Designing a minibinder for a histidine-containing phosphotransfer protein

The target is a histidine-containing phosphotransfer protein from rosids: MATQASLDQQLLEIINYMEQEGIVDHHFKIVRSLKEATSPFFFAELIPTYCSDARLIIKELTNSLGQNNIDYNQLDNLCLKLKGGTSCLGACRMANACAEFRHAIDEKSKDGCVTMLNTIKEEFLVLQDNLDNILELEKRIISHVSKDS

The starting design is a 67-residue minibinder: MSERFKRIAAIMAIELVERIEKGEMEPTDDVIELIEIPYDVVFPPADEEERKKLEKIKKELIERLRQ

Here is the predicted structure of the unmutated complex.
């Protein structure tokens, strides 16, 4: 049975790994710290909300890029939304992929867009896997604190 | 991004500003960037005119925080 201190250490180890790999930057820890002034559920709510929205936007990007006539304005609007949400987490590696996708849009390069969308998808899977592990630990931490109150 | 996500992002920006104003957090470049990003998420500009208004609001906020 893990204590709260042990759960916090496990969560910190995942965050340190993500920072070492560049998956997130220092913003991520700042974002999590906001639970202290807002709600103990802040971070546990943020993670699944982001993942659900990001999955939908990536699906919409895929569908839009598969059209006979590519609407590059639509692609850019969708990518800006994804980049913004991703940046709110400090997920800098995926946010950089979004920026490269926008560069391909500026060139109106379908091949460039397909390449960078695949990169975005790969980065999202890596980010989501790590966020899922963090969410599990965060929920256990919240449950432990609630029992102590 | 969903309305739920926009609400969470707005809370992030408000709380960071409050921590800076209370002297509990330094207005470093990293923190300022994290305040600016939610503004784009919450208030996505529909055109260039709205984008310019948003940039002015962000600039004025940042200037106040760094004083």
């Amino acid at each position: 049975m893990a204590t709260q201190a042990s759960l916090d250490q496990q969560l910190l180890e995942i965050i340190n790994y993500m920072e070492q790999e560049g998956i997130v930057d220092h913003h991520f820890k700042i974002v999590r710290s906001l639970k202290e002034a807002t709600s103990p559920f802040f971070f546990a709510e943020l993670i699944p909300t982001y993942c659900s929205d990001a999955r939908l936007i990536i699906k919409e990007l895929t569908n839009s890029l598969g059209q006979n006539n590519i609407d590059y304005n639509q692609l850019d609007n969708l990518c800006l939304k994804l980049k913004g949400g991703t940046s709110c987490l400090g997920a800098c590696r995926m946010a950089n992929a979004c920026a490269e996708f926008r560069h391909a849009i500026d060139e109106k390069s379908k091949d460039g867009c397909v390449t960078m969308l695949n990169t975005i998808k790969e980065e999202f899977l890596v980010l989501q896997d790590n966020l899922d592990n963090i969410l599990e630990l965060e929920k256990r931490i919240i449950s432990h604190v609630s029992k102590d109150s | 991004m969903s309305e739920r996500f926009k609400r969470i992002a707005a809370i992030m920006a408000i709380e960071l500003v409050e921590r800076i104003e209370k002297g509990e957090m330094e207005p470093t470049d990293d923190v300022i960037e994290l305040i600016e990003i939610p503004y784009d998420v919450v208030f996505p500009p529909a055109d260039e005119e709205e984008r310019k208004k948003l940039e002015k609001i962000k600039k004025e906020l940042i200037e106040r925080l760094r004083q």

The binder rests two helices against a helical face of the target. Its first helix runs from the target's Thr49 and Tyr50, past Phe42, to Leu34. Its second lies along the target's His27, Cys88 and Gly84, and its amino terminus sits beside the target's Asp53.

All structures here are modeled, so every effect on binding is a prediction rather than a measurement. Each candidate is made from the best design so far, the incumbent, and compared with it. Swaps are always in the binder.

The first candidate swaps proline 44 to glutamate, in a loop where the proline has no lasting contact with the target. Judged against the incumbent, the swap is predicted to improve binding. Glu44 lies against the target's Lys81 and forms a salt bridge with it, so complementary charge is a likely reason. Elsewhere, the binder's Val41 picks up the target's Leu80, while its Pro38 lets go of Cys88. This candidate becomes the incumbent.

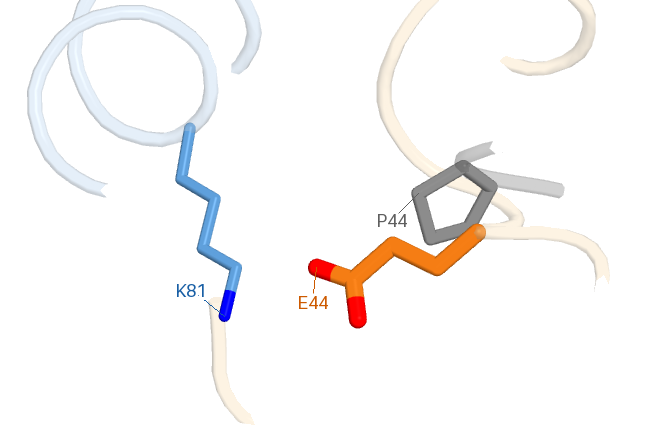
Proline 44 to glutamate beside the target's Lys81, with the old side chain gray, the new one orange and target residues blue. Throughout, dashed lines are the polar contacts of just the one model drawn; a bond that most other predictions lack is treated as absent in the text.

Next comes phenylalanine 5 to arginine, in the first helix. The ring sits among the target's Leu46, Thr49, Tyr50, Gly85 and Cys88. By the model's reckoning, the variant is a far weaker binder than the incumbent. It has no reliable placement on the target, plausibly because a charged group is costly to bury in this largely nonpolar pocket. Phe5 stays.

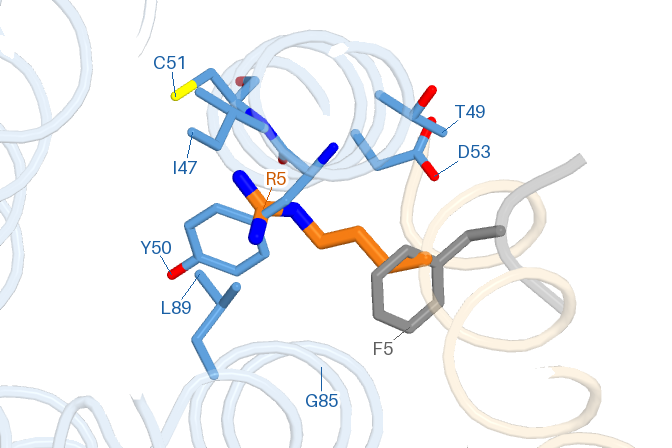
Phenylalanine 5 to arginine, laid onto the earlier design's pose, near the target's Thr49, Tyr50 and Gly85.

In the second helix, we take glutamate 33 to arginine. The glutamate only grazes the target's His27. As modeled, the swap appears to leave binding about the same. Arginine likewise just brushes His27, suggesting the position is too peripheral for its charge to matter. The incumbent stands.

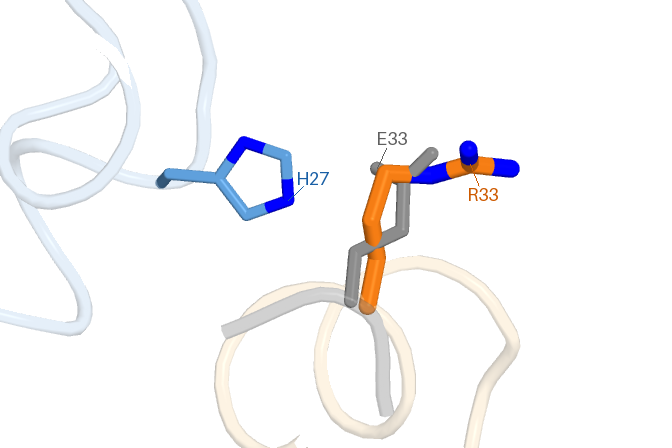
Glutamate 33 to arginine beside the target's His27.

Now two swaps come together, phenylalanine 5 to lysine and isoleucine 37 to phenylalanine. Phe5 fills the pocket at the target's Leu46 and Tyr50, while Ile37, in the second helix, covers Gly84, Ser87 and Cys88. Against the incumbent, the pair is predicted to diminish binding sharply. The model finds no dependable pose. Lysine may fail as arginine does, but its effect cannot be separated from that of the ring at 37. Neither is kept.

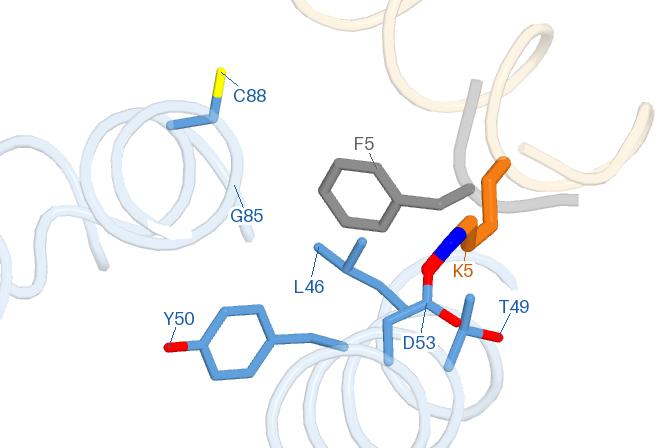
Phenylalanine 5 to lysine among the target's Leu46, Thr49, Tyr50 and Cys88.

At the amino terminus, the swap is methionine 1 to histidine. Methionine reaches across the target's Asp53, Lys81 and Gly85. The model rates this variant a much weaker binder than the incumbent. His1 leans on Lys81 and hydrogen-bonds to its backbone, but leaves Asp53 and Gly85. A stiff, polar ring probably covers this surface less well than a flexible chain. Met1 stays.

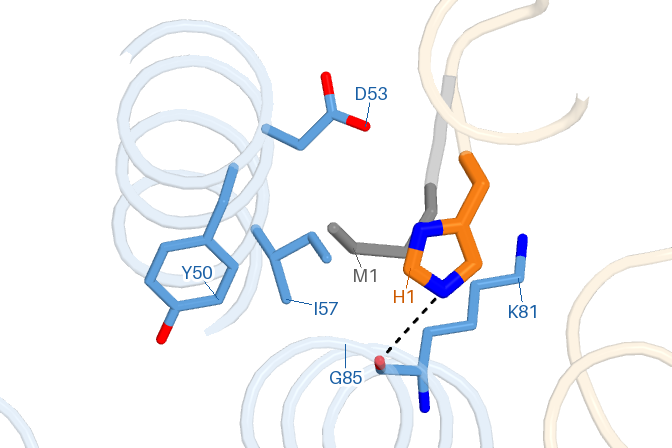
Methionine 1 to histidine near the target's Asp53, Lys81 and Gly85.

One residue along, consider serine 2 to arginine. Ser2 hydrogen-bonds to the target's Asp53 through both side chain and backbone. In the model, the swap appears to impair binding severely, and no trustworthy pose emerges. Arginine near aspartate sounds attractive, but the close fit of a small hydroxyl may matter more than charge. Ser2 is retained.

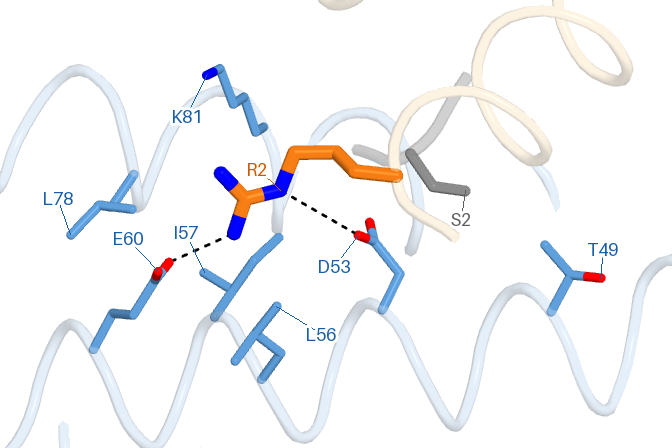
Serine 2 to arginine near the target's Asp53, Ile57 and Lys81.

The next candidate swaps isoleucine 8 to valine, in the first helix. Ile8 nestles against the target's Phe42, Glu45, Leu46 and Thr49. Judged against the incumbent, the swap brings greatly diminished predicted binding. Val8 keeps Phe42 and Leu46 but no longer reaches Glu45 or Thr49. Losing just a methylene group seems to leave this site underfilled, and Ile8 stays.

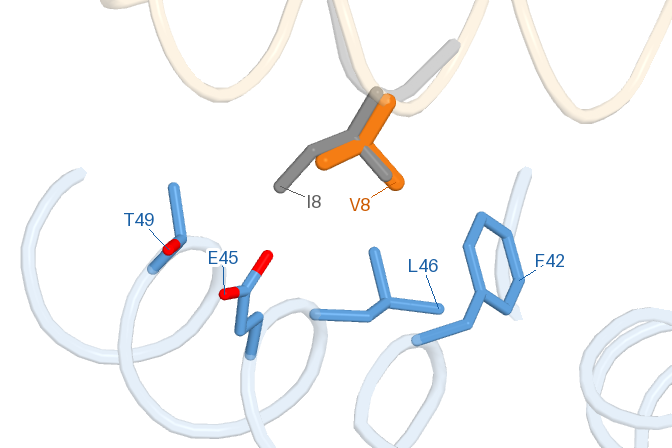
Isoleucine 8 to valine against the target's Phe42, Glu45, Leu46 and Thr49.

Further along that helix, we take glutamate 15 to aspartate. Glu15 lies over the target's Leu34, Ala37 and Thr38. By the model's reckoning, the variant is a weaker binder than the incumbent. Asp15 loses Ala37, and the binder's Val41 slips off the target's Leu80. Since the charge is unchanged, shorter reach is the likely cause. The swap is dropped.

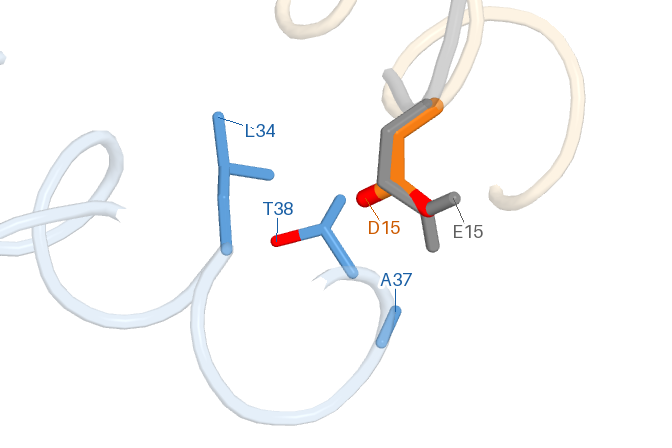
Glutamate 15 to aspartate beside the target's Leu34, Ala37 and Thr38.

At the same position, over the same patch, comes glutamate 15 to tyrosine. Here the modeled effect is impaired binding. Tyr15 touches the target's Ala37 and Thr38 but misses Leu34. The binder's Ile11 also loses the target's Thr38 and Phe42, and its Arg19 loses a hydrogen bond to the backbone of Ser33. With aspartate apparently too short and tyrosine too bulky, Glu15 stays.

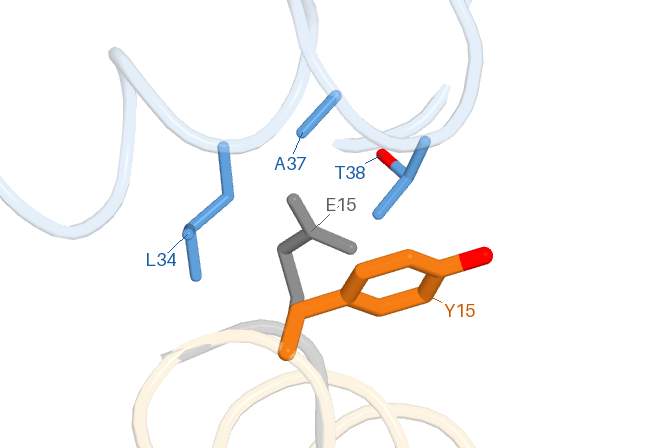
Glutamate 15 to tyrosine beside the target's Leu34, Ala37 and Thr38.

Another pair combines isoleucine 8 to valine with methionine 12 to lysine, both in the first helix. Ile8 spans the target's Phe42, Glu45, Leu46 and Thr49, and Met12 touches Val31, Leu34 and Cys88. Relative to the incumbent, predicted binding falls steeply, with no credible pose. Valine is already costly alone, so this says little about the lysine. Both are discarded.

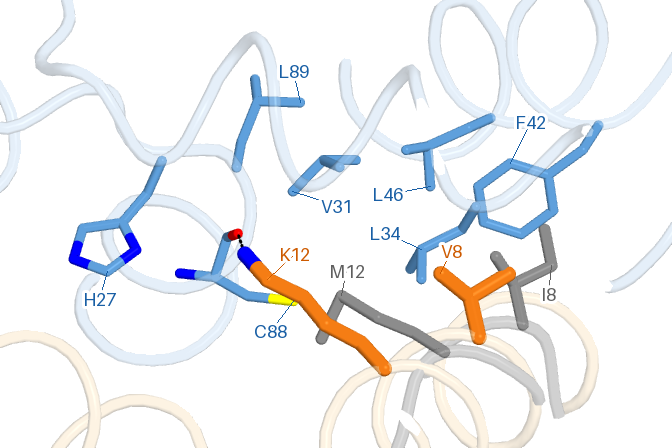
Methionine 12 to lysine and isoleucine 8 to valine near the target's Val31, Leu34, Phe42 and Leu46.

Now take methionine 12 to lysine alone, facing the target's Val31, Leu34 and Cys88. The model again makes the variant a far weaker binder than the incumbent, and cannot place it reliably. Lysine resembles methionine in length and flexibility, so the likely trouble is its charge on a nonpolar patch. The incumbent stands.

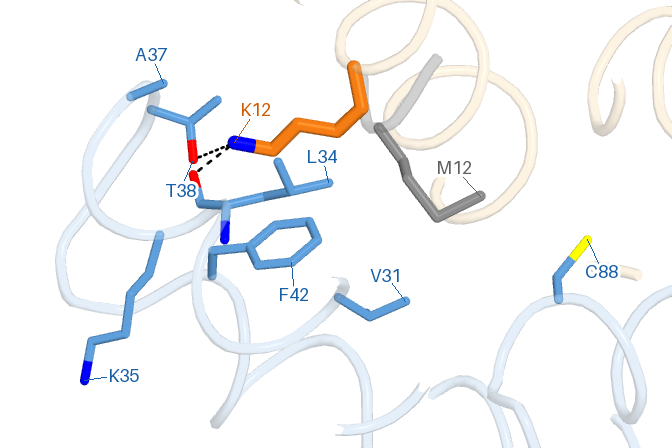
Methionine 12 to lysine near the target's Val31, Leu34, Phe42 and Cys88.

We return to the pocket at the target's Leu46 and Tyr50 with phenylalanine 5 to threonine. As modeled, this appears to impair binding greatly, leaving no convincing pose. Threonine is uncharged but small and polar, and probably leaves most of the pocket empty. It is not kept.

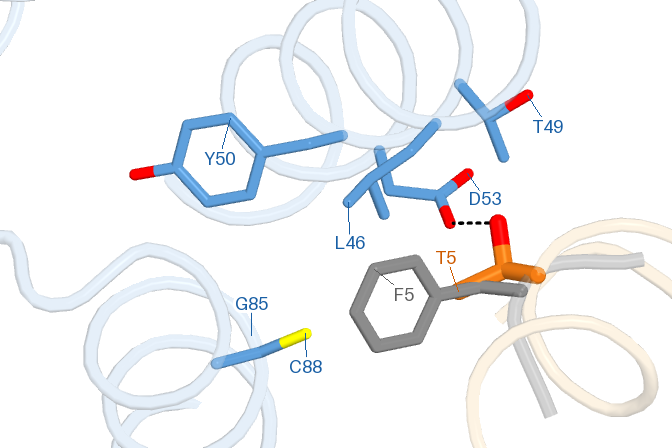
Phenylalanine 5 to threonine among the target's Leu46, Thr49, Tyr50 and Cys88.

The following candidate swaps phenylalanine 5 to leucine, in the same pocket. Judged against the incumbent, it is predicted to diminish binding, though less than the other swaps here. Leu5 touches the target's Thr49 and Asp53 but gives up Leu46, Tyr50, Gly85 and Cys88, and the binder's Met1, Ile11 and Leu34 each lose some contact. Nonpolar character seems to help, but filling the pocket apparently takes the broad ring. Phe5 stays.

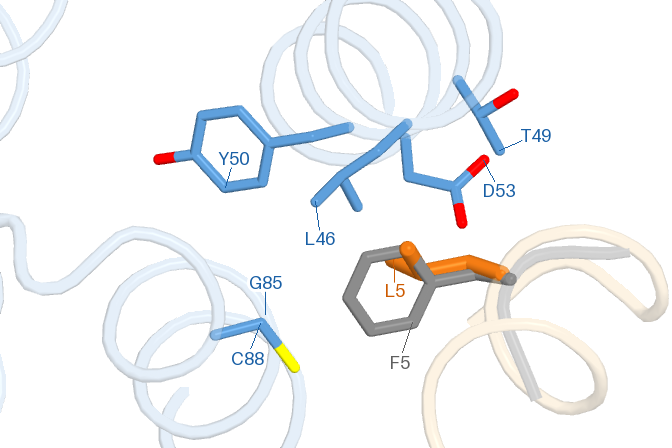
Phenylalanine 5 to leucine among the target's Leu46, Thr49, Tyr50 and Asp53.

Next is methionine 12 to isoleucine, where methionine meets the target's Val31, Leu34 and Cys88. By the model's reckoning, the variant is a stronger binder than the incumbent. Ile12 keeps Val31 and Leu34, and the binder's Pro38 takes up the Cys88 contact it leaves. The binder's Ile11, Glu15 and Leu16 each shed some contact, so the contacts do not explain the gain. Isoleucine is nonpolar, unlike lysine, and stiffer than methionine, so it may settle here at less cost. This is the new incumbent.

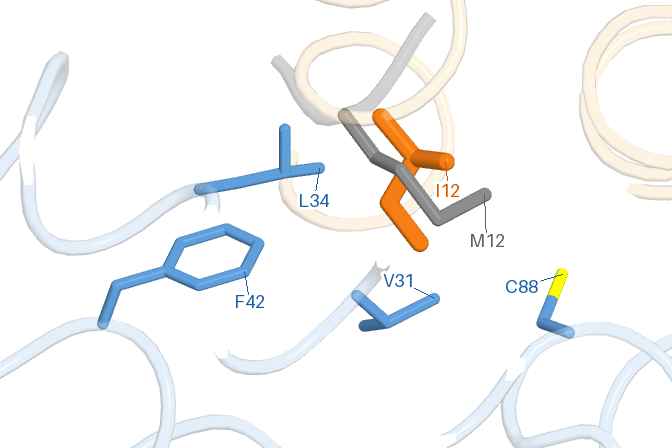
Methionine 12 to isoleucine near the target's Val31, Leu34, Phe42 and Cys88.

The next candidate pairs proline 38 to methionine with valine 42 to isoleucine, both in the second helix. Pro38 rests on the target's Cys88, and Val42 makes no steady contact. Modeled together, the swaps appear to enhance binding. Met38 keeps Cys88, and Ile42 stays clear of the target. The first helix's contacts shift: Ile11 trades the target's Phe42 for Thr38, Ile12 gains Phe42, and Glu15 regains Ala37. The binder's Met1 loses Lys81, and its Arg19 loses a hydrogen bond to Ser33. Removing a proline from a helix or repacking the binder could be responsible, but neither swap can be credited alone. Both enter the incumbent.

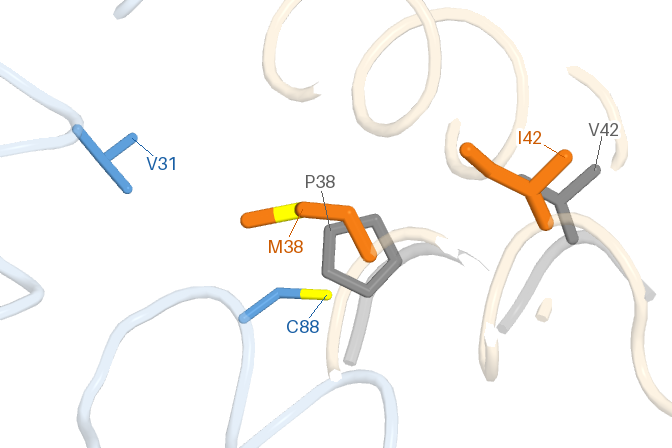
Proline 38 to methionine and valine 42 to isoleucine, with the target's Val31 and Cys88.

Then come glutamate 33 to alanine and glutamate 44 to aspartate. In the incumbent, Glu33 leans on the target's His27, and Glu44 on Lys81. Against that design, the pair brings essentially no change in predicted binding. Ala33 leaves the target, while Asp44 forms a salt bridge with Lys81. The binder's Met1 gains the target's Tyr50, and its Ile11 regains Phe42. Both positions may be tolerant, or their effects may cancel. The incumbent stands.

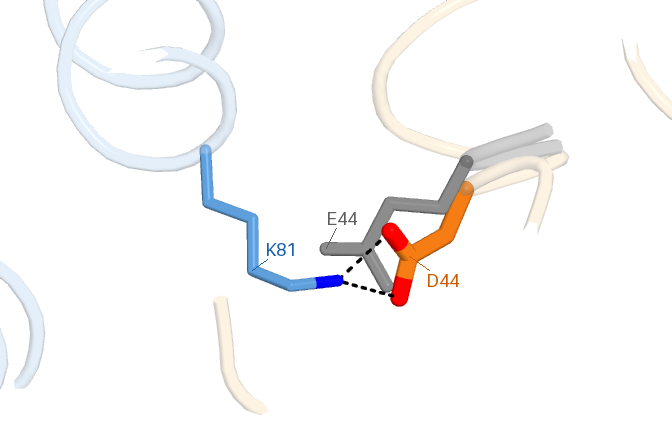
Glutamate 44 to aspartate beside the target's Lys81.

Consider also arginine 4 to tyrosine with leucine 34 to methionine. Arg4, in the first helix, lies on the target's Thr49 and forms a salt bridge with Glu45. The binder's Leu34, in the second, covers the target's His27, Ile30 and Val31. The model rates this variant a weaker binder than the incumbent. Tyr4 keeps Thr49 but replaces the salt bridge with a hydrogen bond, and Met34 misses Val31. The binder's Ile8 also loses Glu45, and its Leu16 loses the target's Leu34. Either swap could be responsible, and neither is kept.

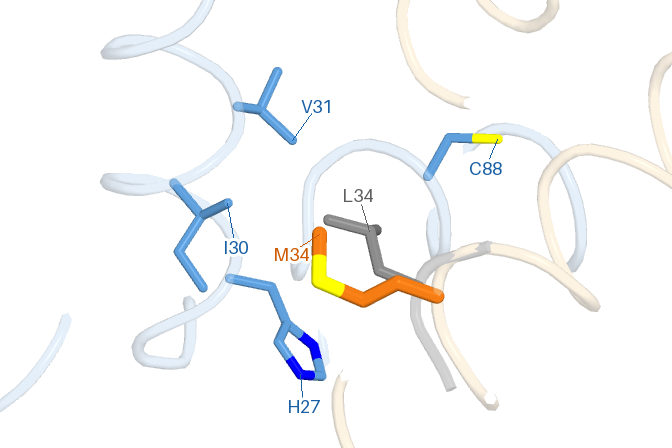
Leucine 34 to methionine near the target's His27, Ile30 and Val31.

The best design overall carries Ile12, Met38, Ile42 and Glu44. It is predicted to bind far better than the start, with a confidently modeled interface.

Its sequence is: MSERFKRIAAIIAIELVERIEKGEMEPTDDVIELIEIMYDVIFEPADEEERKKLEKIKKELIERLRQ

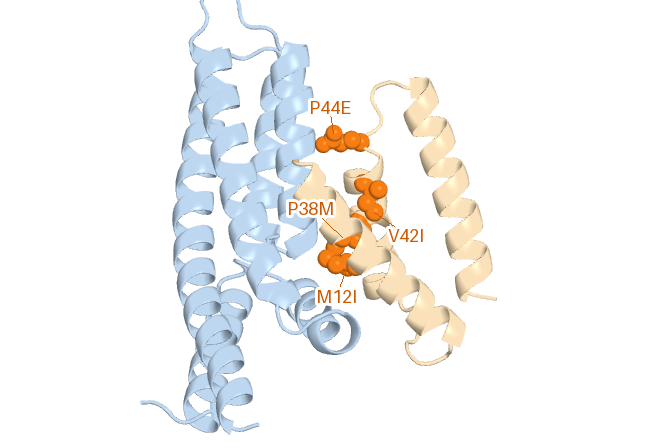
The final complex, with the target pale blue, the binder pale orange and the side chains that differ from the start as orange spheres.

For this target, the predictions favor a closely fitted nonpolar core on the binder's first helix. That means phenylalanine at 5 against the target's Leu46 and Tyr50, isoleucine at 8 against Phe42 and Thr49, and isoleucine at 12 against Val31 and Leu34. They also favor the binder's flexible Met1 and small, hydrogen-bonding Ser2 at the target's Asp53, glutamate's reach at 15, and an acidic residue at 44 near the target's Lys81. Support for the binder's Met38 and Ile42, and for keeping its Arg4 and Leu34, comes only from paired swaps, while its position 33 seems permissive. The predictions argue against positive charge at binder positions 5 and 12, smaller side chains at 5, 8 and 15, rings at 1 and 15, and arginine's bulk at 2.